# A minibinder against a DUF4296 domain-containing protein

The target is a DUF4296 domain-containing protein from Catalinimonas alkaloidigena.

Target sequence: MWLGSCTPETDIQSGVPPEGLIDQQTMVDILIDIHLAEARANQLNIPPDSAAWYYRYQQEQILQDYGLDSARFRESYNYYLQNVPLIDEIYGALVDSLSAREARNQAVQRVPSLDSIRNAK

Starting design: RRRLSSRLRALLEILREAGLGPSPAAVAYLISLAREGDREAVEVLRELLREARGPDAYRFIRPFVESTPDPEAVRAFRSIRDQYFPDFFDD

A model of the two together, with the target as the first chain:
């Protein structure tokens, strides 16, 4: 499903959360994993005609780790996308979390201790 | 409170600082915001295309733009491409 799926049927459903709505904290974690996986895949120089399939495949693998399927994720994400304050909170939390991770990772990389790396998990 | 386009810019900057490429999903979202008139989204896309040296930007965001049913998003992408990478595409 591409971001351009803003049909009138989506608007009809936008005021009622889907039954299996993924909570915001879980959405943040999933979206972090998706964006990182896509960003890493960009470095693999995958041919353009295969790239969309590869990103979808990675997304499906990530969702399996959370016990979720693609349909439930898409319904939840579309609900949040239609609700600007909620999607803004999700992406704000996502950015804050990634900033904190990156700052810790850079500091840890200057310390030659395996225990520091293990504790950063 | 920050606008969504500013949060997507920060995300792309964090990925870049980590040595990673841009996330196609974030770029597609920025194109959608640019289509709706978000001027910061346009600026972020211009910066991304200029810094990513055409081929990488084209290779990663074109499938998402071309699969969208929204011709305004396609036109916004083509406008940015034509302005910053006029001799790169269509070889």
């Amino acid at each position: 499903m591409w971001l351009g799926s803003c049909t009138p049927e989506t608007d009809i459903q936008s005021g009622v959360p889907p039954e299996g709505l993924i909570d915001q904290q879980t959405m943040v974690d999933i979206l972090i994993d998706i964006h990182l996986a896509e960003a890493r895949a960009n470095q693999l120089n995958i041919p353009p005609d295969s790239a969309a399939w590869y990103y979808r495949y990675q997304q499906e693998q990530i969702l399996q780790d959370y016990g979720l399927d693609s349909a439930r994720f898409r319904e939840s994400y579309n609900y949040y996308l239609q609700n600007v304050p909620l999607i803004d909170e999700i992406y704000g939390a996502l950015v804050d979390s990634l900033s904190a991770r990156e700052a810790r990772n850079q500091a840890v990389q200057r310390v030659p201790s395996l225990d520091s790396i293990r504790n950063a998990k | 409170r920050r606008r969504l386009s500013s949060r997507l810019r920060a995300l792309l900057e964090i990925l870049r600082e980590a040595g990673l490429g841009p996330s196609p999903a974030a770029v597609a979202y920025l194109i959608s915001l640019a289509r709706e008139g978000d001027r910061e989204a346009v600026e972020v896309l211009r910066e991304l295309l200029r810094e990513a040296r055409g081929p990488d930007a084209y290779r990663f965001i074109r499938p998402f733009v071309e699969s969208t049913p929204d011709p305004e998003a396609v036109r916004a992408f083509r406008s940015i491409r034509d302005q910053y990478f006029p001799d790169f595409f269509d070889d």

The 91-residue binder rests against a helical surface. Along its first helix, Leu4, Arg7 and Leu8 meet the target's Tyr91, while Leu11 lies against the target's His35 and Leu94. The following loop crosses the target's Ala39 and Arg40 and leads into a second helix, which runs from the target's Glu38 and Tyr55 toward Leu81 and Ile87.

All structures and shifts in binding described here come from computation, and none has been measured. Each round alters the baseline, the best design up to that point.

Round 1. The L20K, F60H variant is expected to bind far more weakly than the baseline. The binder's loop residue Leu20 normally lies on the target's Ala39 and Arg40, whereas Phe60, in the fourth helix, has no lasting contact. The variant yields no reliable complex. Lysine may fare badly because it replaces a nonpolar contact with a positive charge beside an arginine, though an effect of His60 on the fold cannot be excluded. Both changes are dropped.

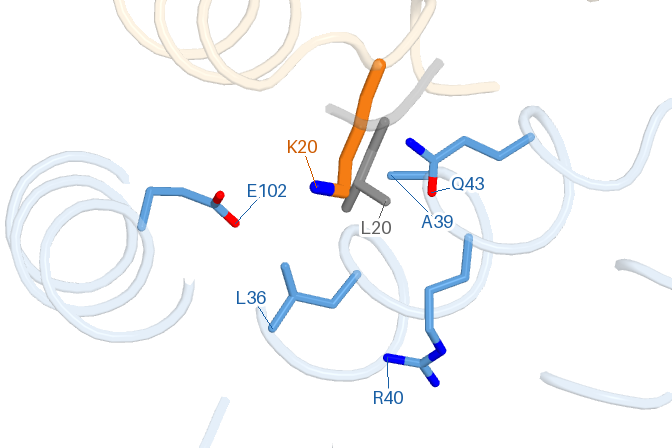
L20K near the target's Ala39, Arg40 and Gln43, with the old side chain gray, the new one orange and target residues blue. The close-ups each come from a single predicted structure, whose polar contacts are dashed; the text goes by what most predictions agree on, which may be fewer bonds.

Round 2. Following P24E and A28L, predicted binding is much weaker. Pro24 opens the binder's second helix against the target's Glu38 and Tyr55; Ala28 has no regular partner. No dependable pose emerges. Glutamate plausibly costs the proline ring's snug fit and brings a negative charge toward Glu38, although the bulkier Leu28 may contribute. The baseline stands.

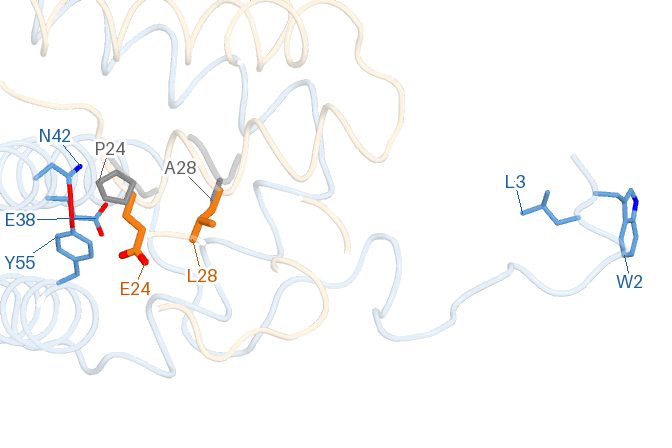
P24E and A28L, with target residues including Glu38, Asn42 and Tyr55.

Round 3. The L8H, F60M variant is predicted to bind worse. The binder's Leu8 rests on the target's Tyr91, and the variant's placement is uncertain. A polar histidine may cover that aromatic ring less well than leucine does, but position 60 has changed too, so the cause remains open. Neither change is kept.

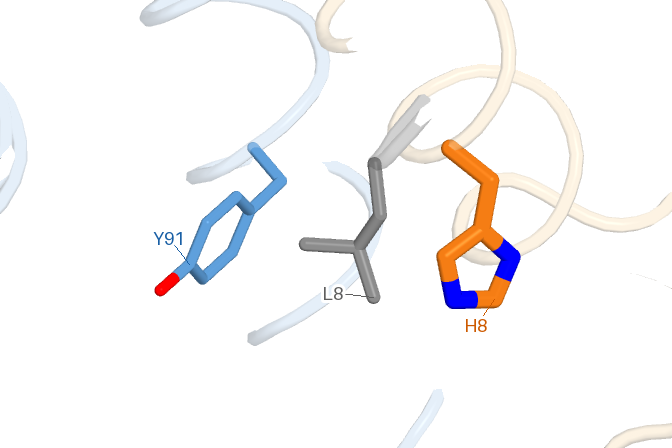
L8H beside the target's Tyr91, with the variant laid onto the earlier design's pose.

Round 4. Predicted binding after R7Y and I14M is about unchanged. The binder's Arg7 forms a salt bridge and a backbone hydrogen bond with the target's Asp88. In a shifted pose, tyrosine loses both but still lies on the target's Asp88, Tyr91 and Gly92, and now reaches Val95. Met14 also adds the target's Val95 to isoleucine's contacts with Leu98 and Ser99. Wider nonpolar contact may offset the lost polar bonds. The baseline is retained.

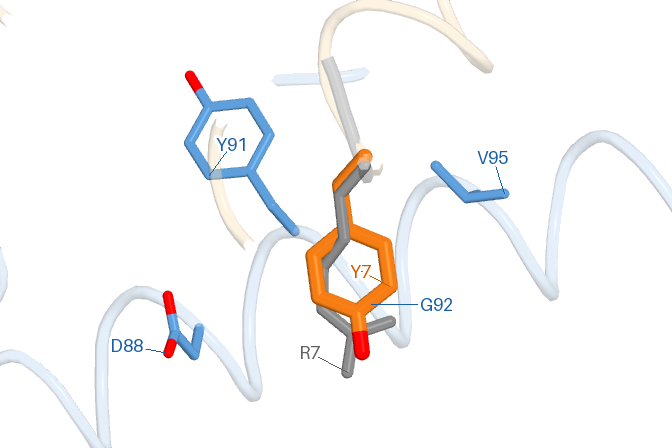
R7Y with the target's Asp88, Tyr91, Gly92 and Val95.

Round 5. With A18H and G21I in place, the binder is expected to bind far worse. Its Ala18 only grazes the target's Glu102, and Gly21 brushes the target's Ala39, Asn42 and Gln43. The variant cannot be placed reliably. Isoleucine, branched close to the backbone, might strain the loop, but such faint contacts do not settle the cause. The pair is set aside.

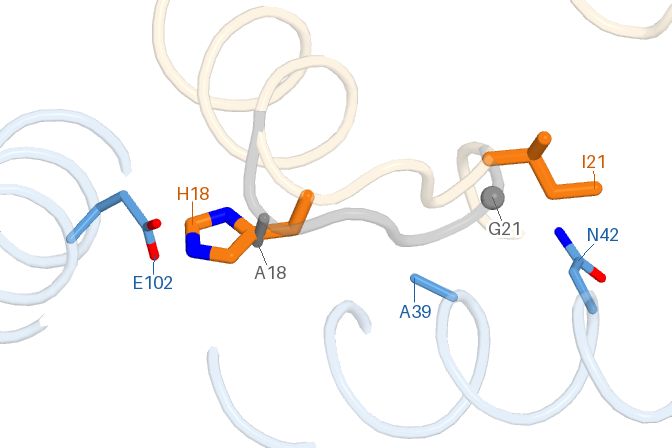
G21I and A18H laid onto the earlier design's pose, near the target's Ala39, Asn42 and Glu102.

Round 6. The E17A, R62H variant is predicted to bind more strongly than the baseline. The binder's Glu17 skims the target's Glu102 and Gln106; alanine keeps only a faint touch on Glu102, and the pose moves. Position 62 stays without a steady contact. Removing a negative charge near Glu102 could help, but the contacts explain little of the gain. This variant becomes the baseline.

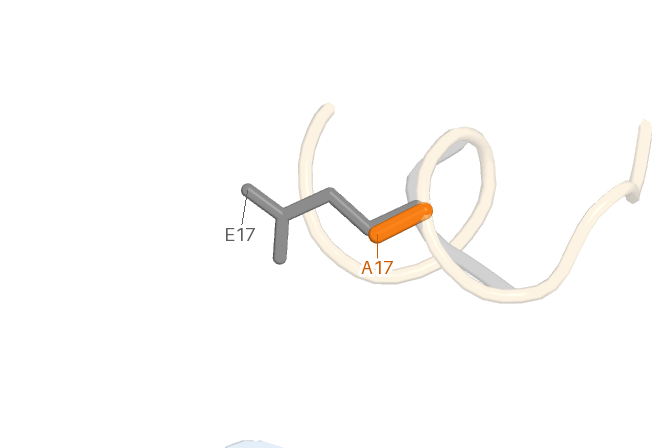
E17A, with no target residue close enough to be drawn.

Round 7. Following S23K and P24H, modelled binding weakens sharply. The binder's Ser23 hydrogen-bonds to the target's His35 and Glu38, just before Pro24 meets Glu38 and Tyr55. No credible pose remains. Two larger side chains probably cannot reproduce this close fit at the start of the helix, even though lysine could in principle pair with Glu38. Both are discarded.

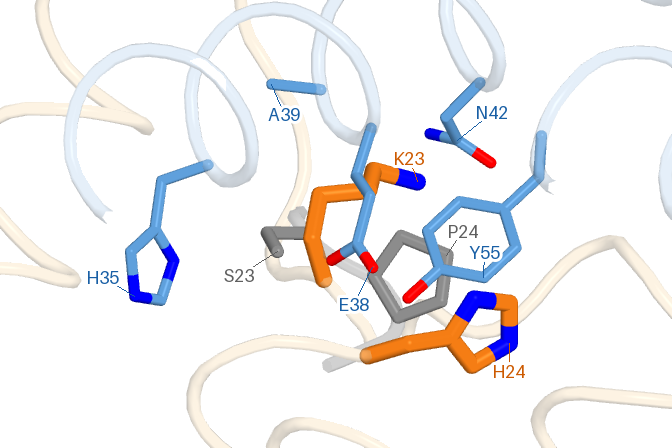
S23K and P24H, with target residues including His35, Glu38 and Tyr55.

Round 8. The L20K, D56A variant is predicted to bind far worse. The binder's Asp56 has no consistent target contact, while Leu20 covers the target's Ala39 and Arg40. Again no trustworthy complex forms. Lys20 has now accompanied a large loss with two different partners, which strengthens the inference that it suits this patch poorly. The baseline stays.

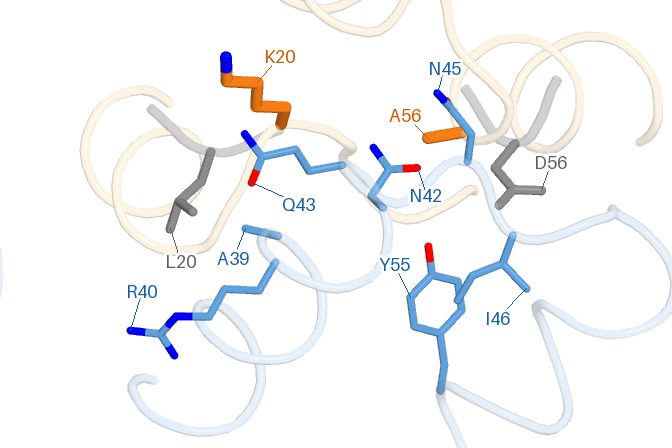
L20K and D56A laid onto the earlier design's pose, with target residues including Ala39, Arg40 and Tyr55.

Round 9. Predicted binding after L15I and S23V is reduced. Ile15 gives up leucine's contact with the target's Ala39 and merely grazes His35, while Val23, lacking a hydroxyl, loses the hydrogen bonds to the target's His35 and Glu38. The binder shifts, and its Ile14, Ala25 and Tyr29 find the target's His35, Tyr77 and Asp88, respectively. However, Leu4 and Arg7 no longer lie against the target's Tyr91. The new contacts apparently do not repay the losses, and the changes are dropped.

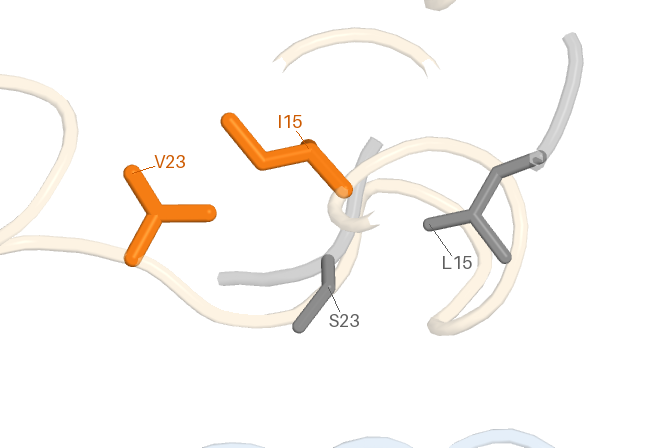
S23V and L15I, with the old binder laid onto the new pose and no target residue near enough to draw.

Round 10. With A17T and G21L in place, the binder is expected to bind much worse. Its Ala17 sits at the fringe by the target's Glu102, and Gly21 lightly touches the target's Ala39, Asn42 and Gln43. The variant has no well-defined pose. Both side chains grow, but these slight contacts do not explain the loss or show which change matters. The baseline is unchanged.

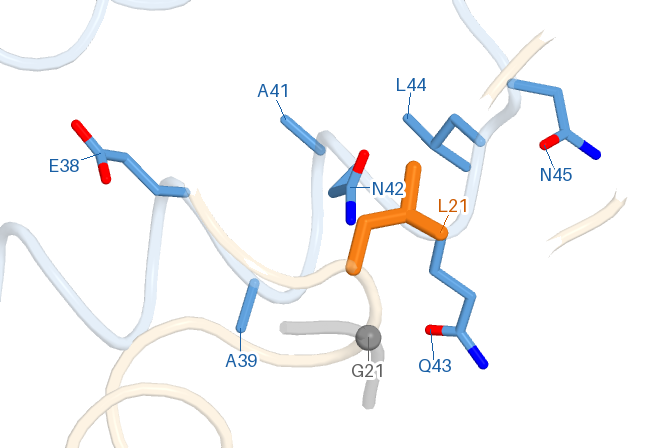
G21L laid onto the earlier design's pose, among target residues including Ala39, Asn42 and Gln43.

Round 11. The A18E, A25S variant is expected to show stronger binding than the baseline. Ser25 keeps alanine's backbone hydrogen bond to the target's Glu38 and adds another through its hydroxyl, as the pose adjusts. Glu18 brings a like charge close to the target's Glu102, which would ordinarily be unfavorable. The serine is therefore the likelier source of the gain, although it is not tested alone. Both changes enter the baseline.

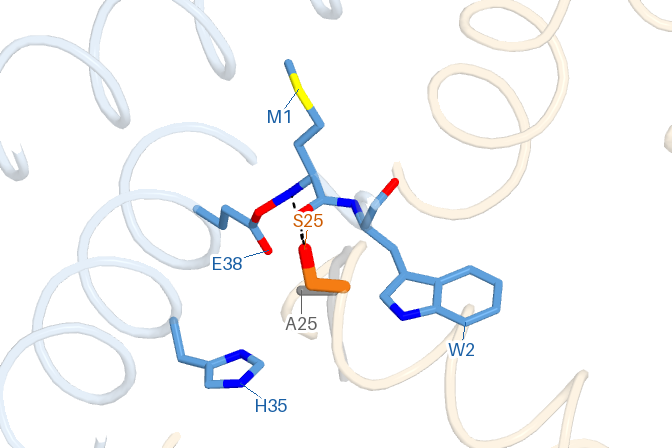
A25S with the target's Met1, Trp2, His35 and Glu38.

Round 12. Following R7D and Y29L, the binder is predicted to bind more strongly. Asp7 surrenders arginine's salt bridge with the target's Asp88, instead lying on Tyr91 and Val95 and hydrogen-bonding to the backbone of Gly92. Leu29 keeps tyrosine's contacts with the target's Leu81 and Tyr91 but not Ile87. As the pose shifts, the binder's Arg2 meets the target's Gly92 and forms a salt bridge with Asp96, while the backbone of the binder's Leu4 bonds to the target's Asp88. The shorter side chains may let the first helix settle more favorably. Both are carried forward.

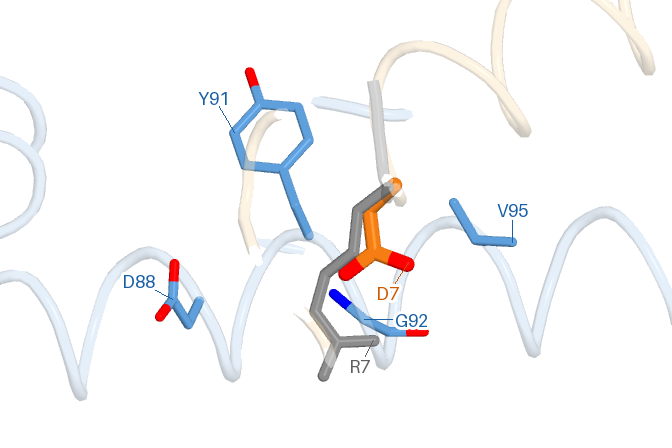
R7D with the target's Asp88, Tyr91, Gly92 and Val95.

Round 13. The L11Y, P24E variant is predicted to bind far worse. The binder's Leu11 fits against the target's His35 and Leu94, and Pro24 against Glu38 and Tyr55. No convincing pose survives. Tyrosine may be too large for the leucine's place, but Glu24 also accompanied a large loss in round 2 and could account for this one. Neither is kept.

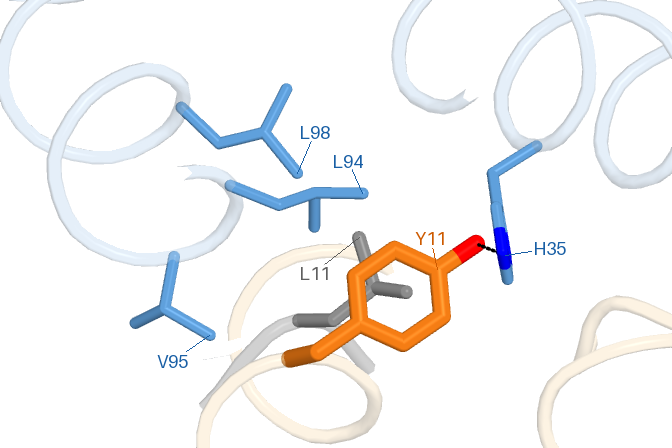
L11Y beside the target's His35, Leu94, Val95 and Leu98.

Round 14. Predicted binding after E18F and G21L is essentially unchanged. Phe18 removes the like-charge pairing and lies on the target's Leu36, Arg101 and Glu102, while Leu21 settles on Asn42 and Gln43. The binder's Ile14 and Ala17 also gain contact with the target's Ser99 and Glu102, respectively. Leucine can thus be accommodated at position 21, so round 10 cannot be read as a strict need for glycine. Why the added contacts bring no gain is unclear. The baseline remains.

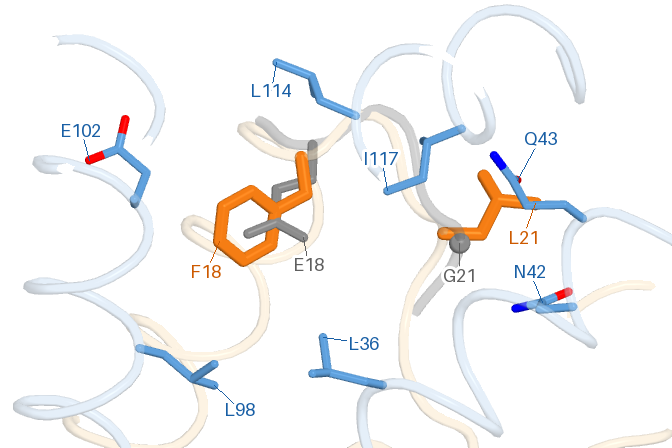
E18F and G21L, with target residues including Leu36, Asn42, Gln43 and Glu102.

Round 15. With L11A and L29P in place, the binder is expected to bind far worse. Ala11 loses leucine's hold on the target's His35 and only grazes Leu94, Val95 and Leu98. Pro29 similarly just brushes the target's Tyr77, Leu81 and Tyr91, and may distort its own helix. In the shifted pose, the binder's Ile14 gains the target's Ser99, but Arg2 and Ser67 lose their snug contacts with the target's Gly92 and Ala52. Thinning two nonpolar contacts at once probably explains the loss. Both changes are rejected.

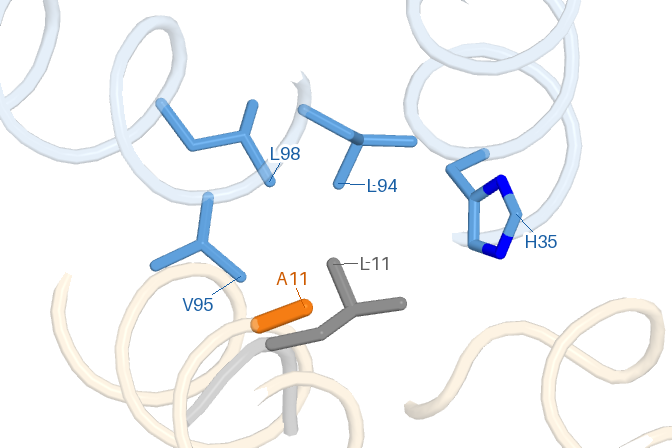
L11A beside the target's His35, Leu94, Val95 and Leu98.

Round 16. The S25L, F64L variant is expected to bind on par with the baseline. Leu25 retains the backbone hydrogen bond to the target's Glu38 and exchanges serine's hydroxyl bond for contact with the target's His35 and Tyr77. The binder's Ser23 also loses its bond to Glu38, and position 64 still has no stable partner. Nonpolar contact seems to compensate for the missing hydrogen bonds. The baseline is kept.

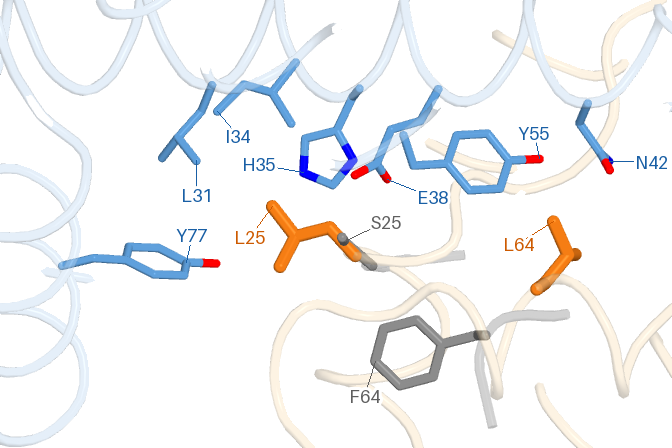
S25L and F64L, with target residues including His35, Glu38 and Tyr77.

Round 17. Following D7A and F64H, predicted binding is about as strong as before. Ala7 stays on the target's Tyr91 but loses Val95 and the hydrogen bond to Gly92. The pose shifts, and the binder's Arg2 lets go of the target's Gly92 and Asp96, while His64 newly touches the target's Trp2. Either that contact compensates or the lost polar bonds contribute little. The changes are not adopted.

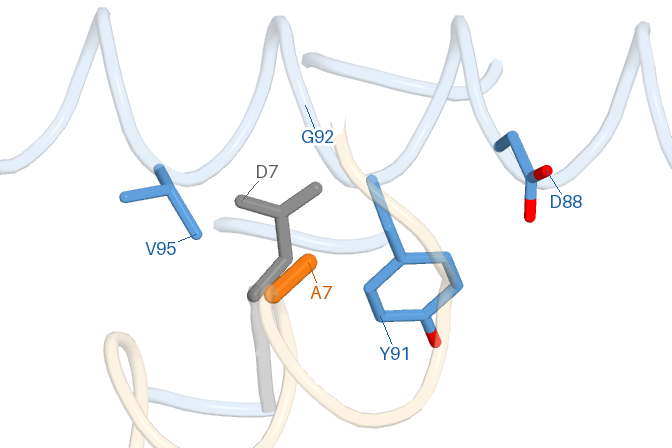
D7A with the target's Asp88, Tyr91, Gly92 and Val95.

The best design is that of round 12, carrying R7D, E17A, A18E, A25S, Y29L and R62H. It is predicted to bind far better than the starting design, with a confidently modelled interface.

Final design: RRRLSSDLRALLEILRAEGLGPSPSAVALLISLAREGDREAVEVLRELLREARGPDAYRFIHPFVESTPDPEAVRAFRSIRDQYFPDFFDD

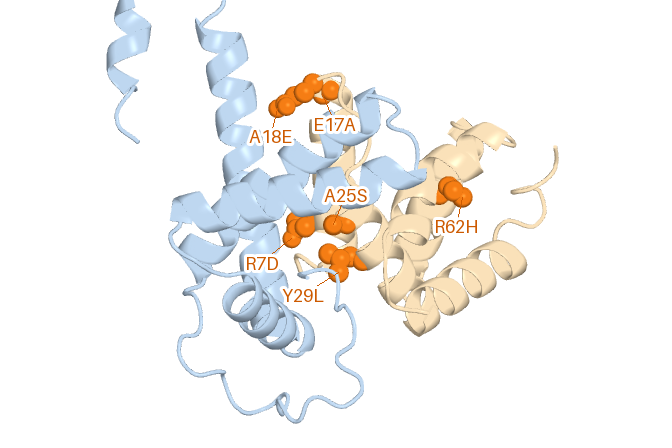
The final complex, with the target pale blue, the binder pale orange and side chains that differ from the start as orange spheres.

The predictions favor a binder that covers this target's nonpolar surface with medium-sized aliphatic side chains: Leu4, Leu8 and Leu29 around the target's Tyr91, Leu11 against His35 and Leu94, Ile14 on Leu98, and Leu15 and Leu20 over Ala39. At the target's Glu38, they favor the binder's compact Ser23 and Pro24, followed by a residue whose backbone bonds to that glutamate. Serine and leucine both appear to serve there, at position 25. Binder position 7 accepts varied side chains that touch the target's Tyr91, and a salt bridge to Asp88 seems dispensable.

Because changes come in pairs, the cautions are inferences. The predictions argue most consistently against lysine at binder position 20 and against replacing Pro24 or Ser23. They also discourage histidine at 8, a much larger or smaller residue at 11, and proline at 29. Bulk at 21 appears to depend on its context, and extra contacts at the edge of the site do not by themselves improve predicted binding.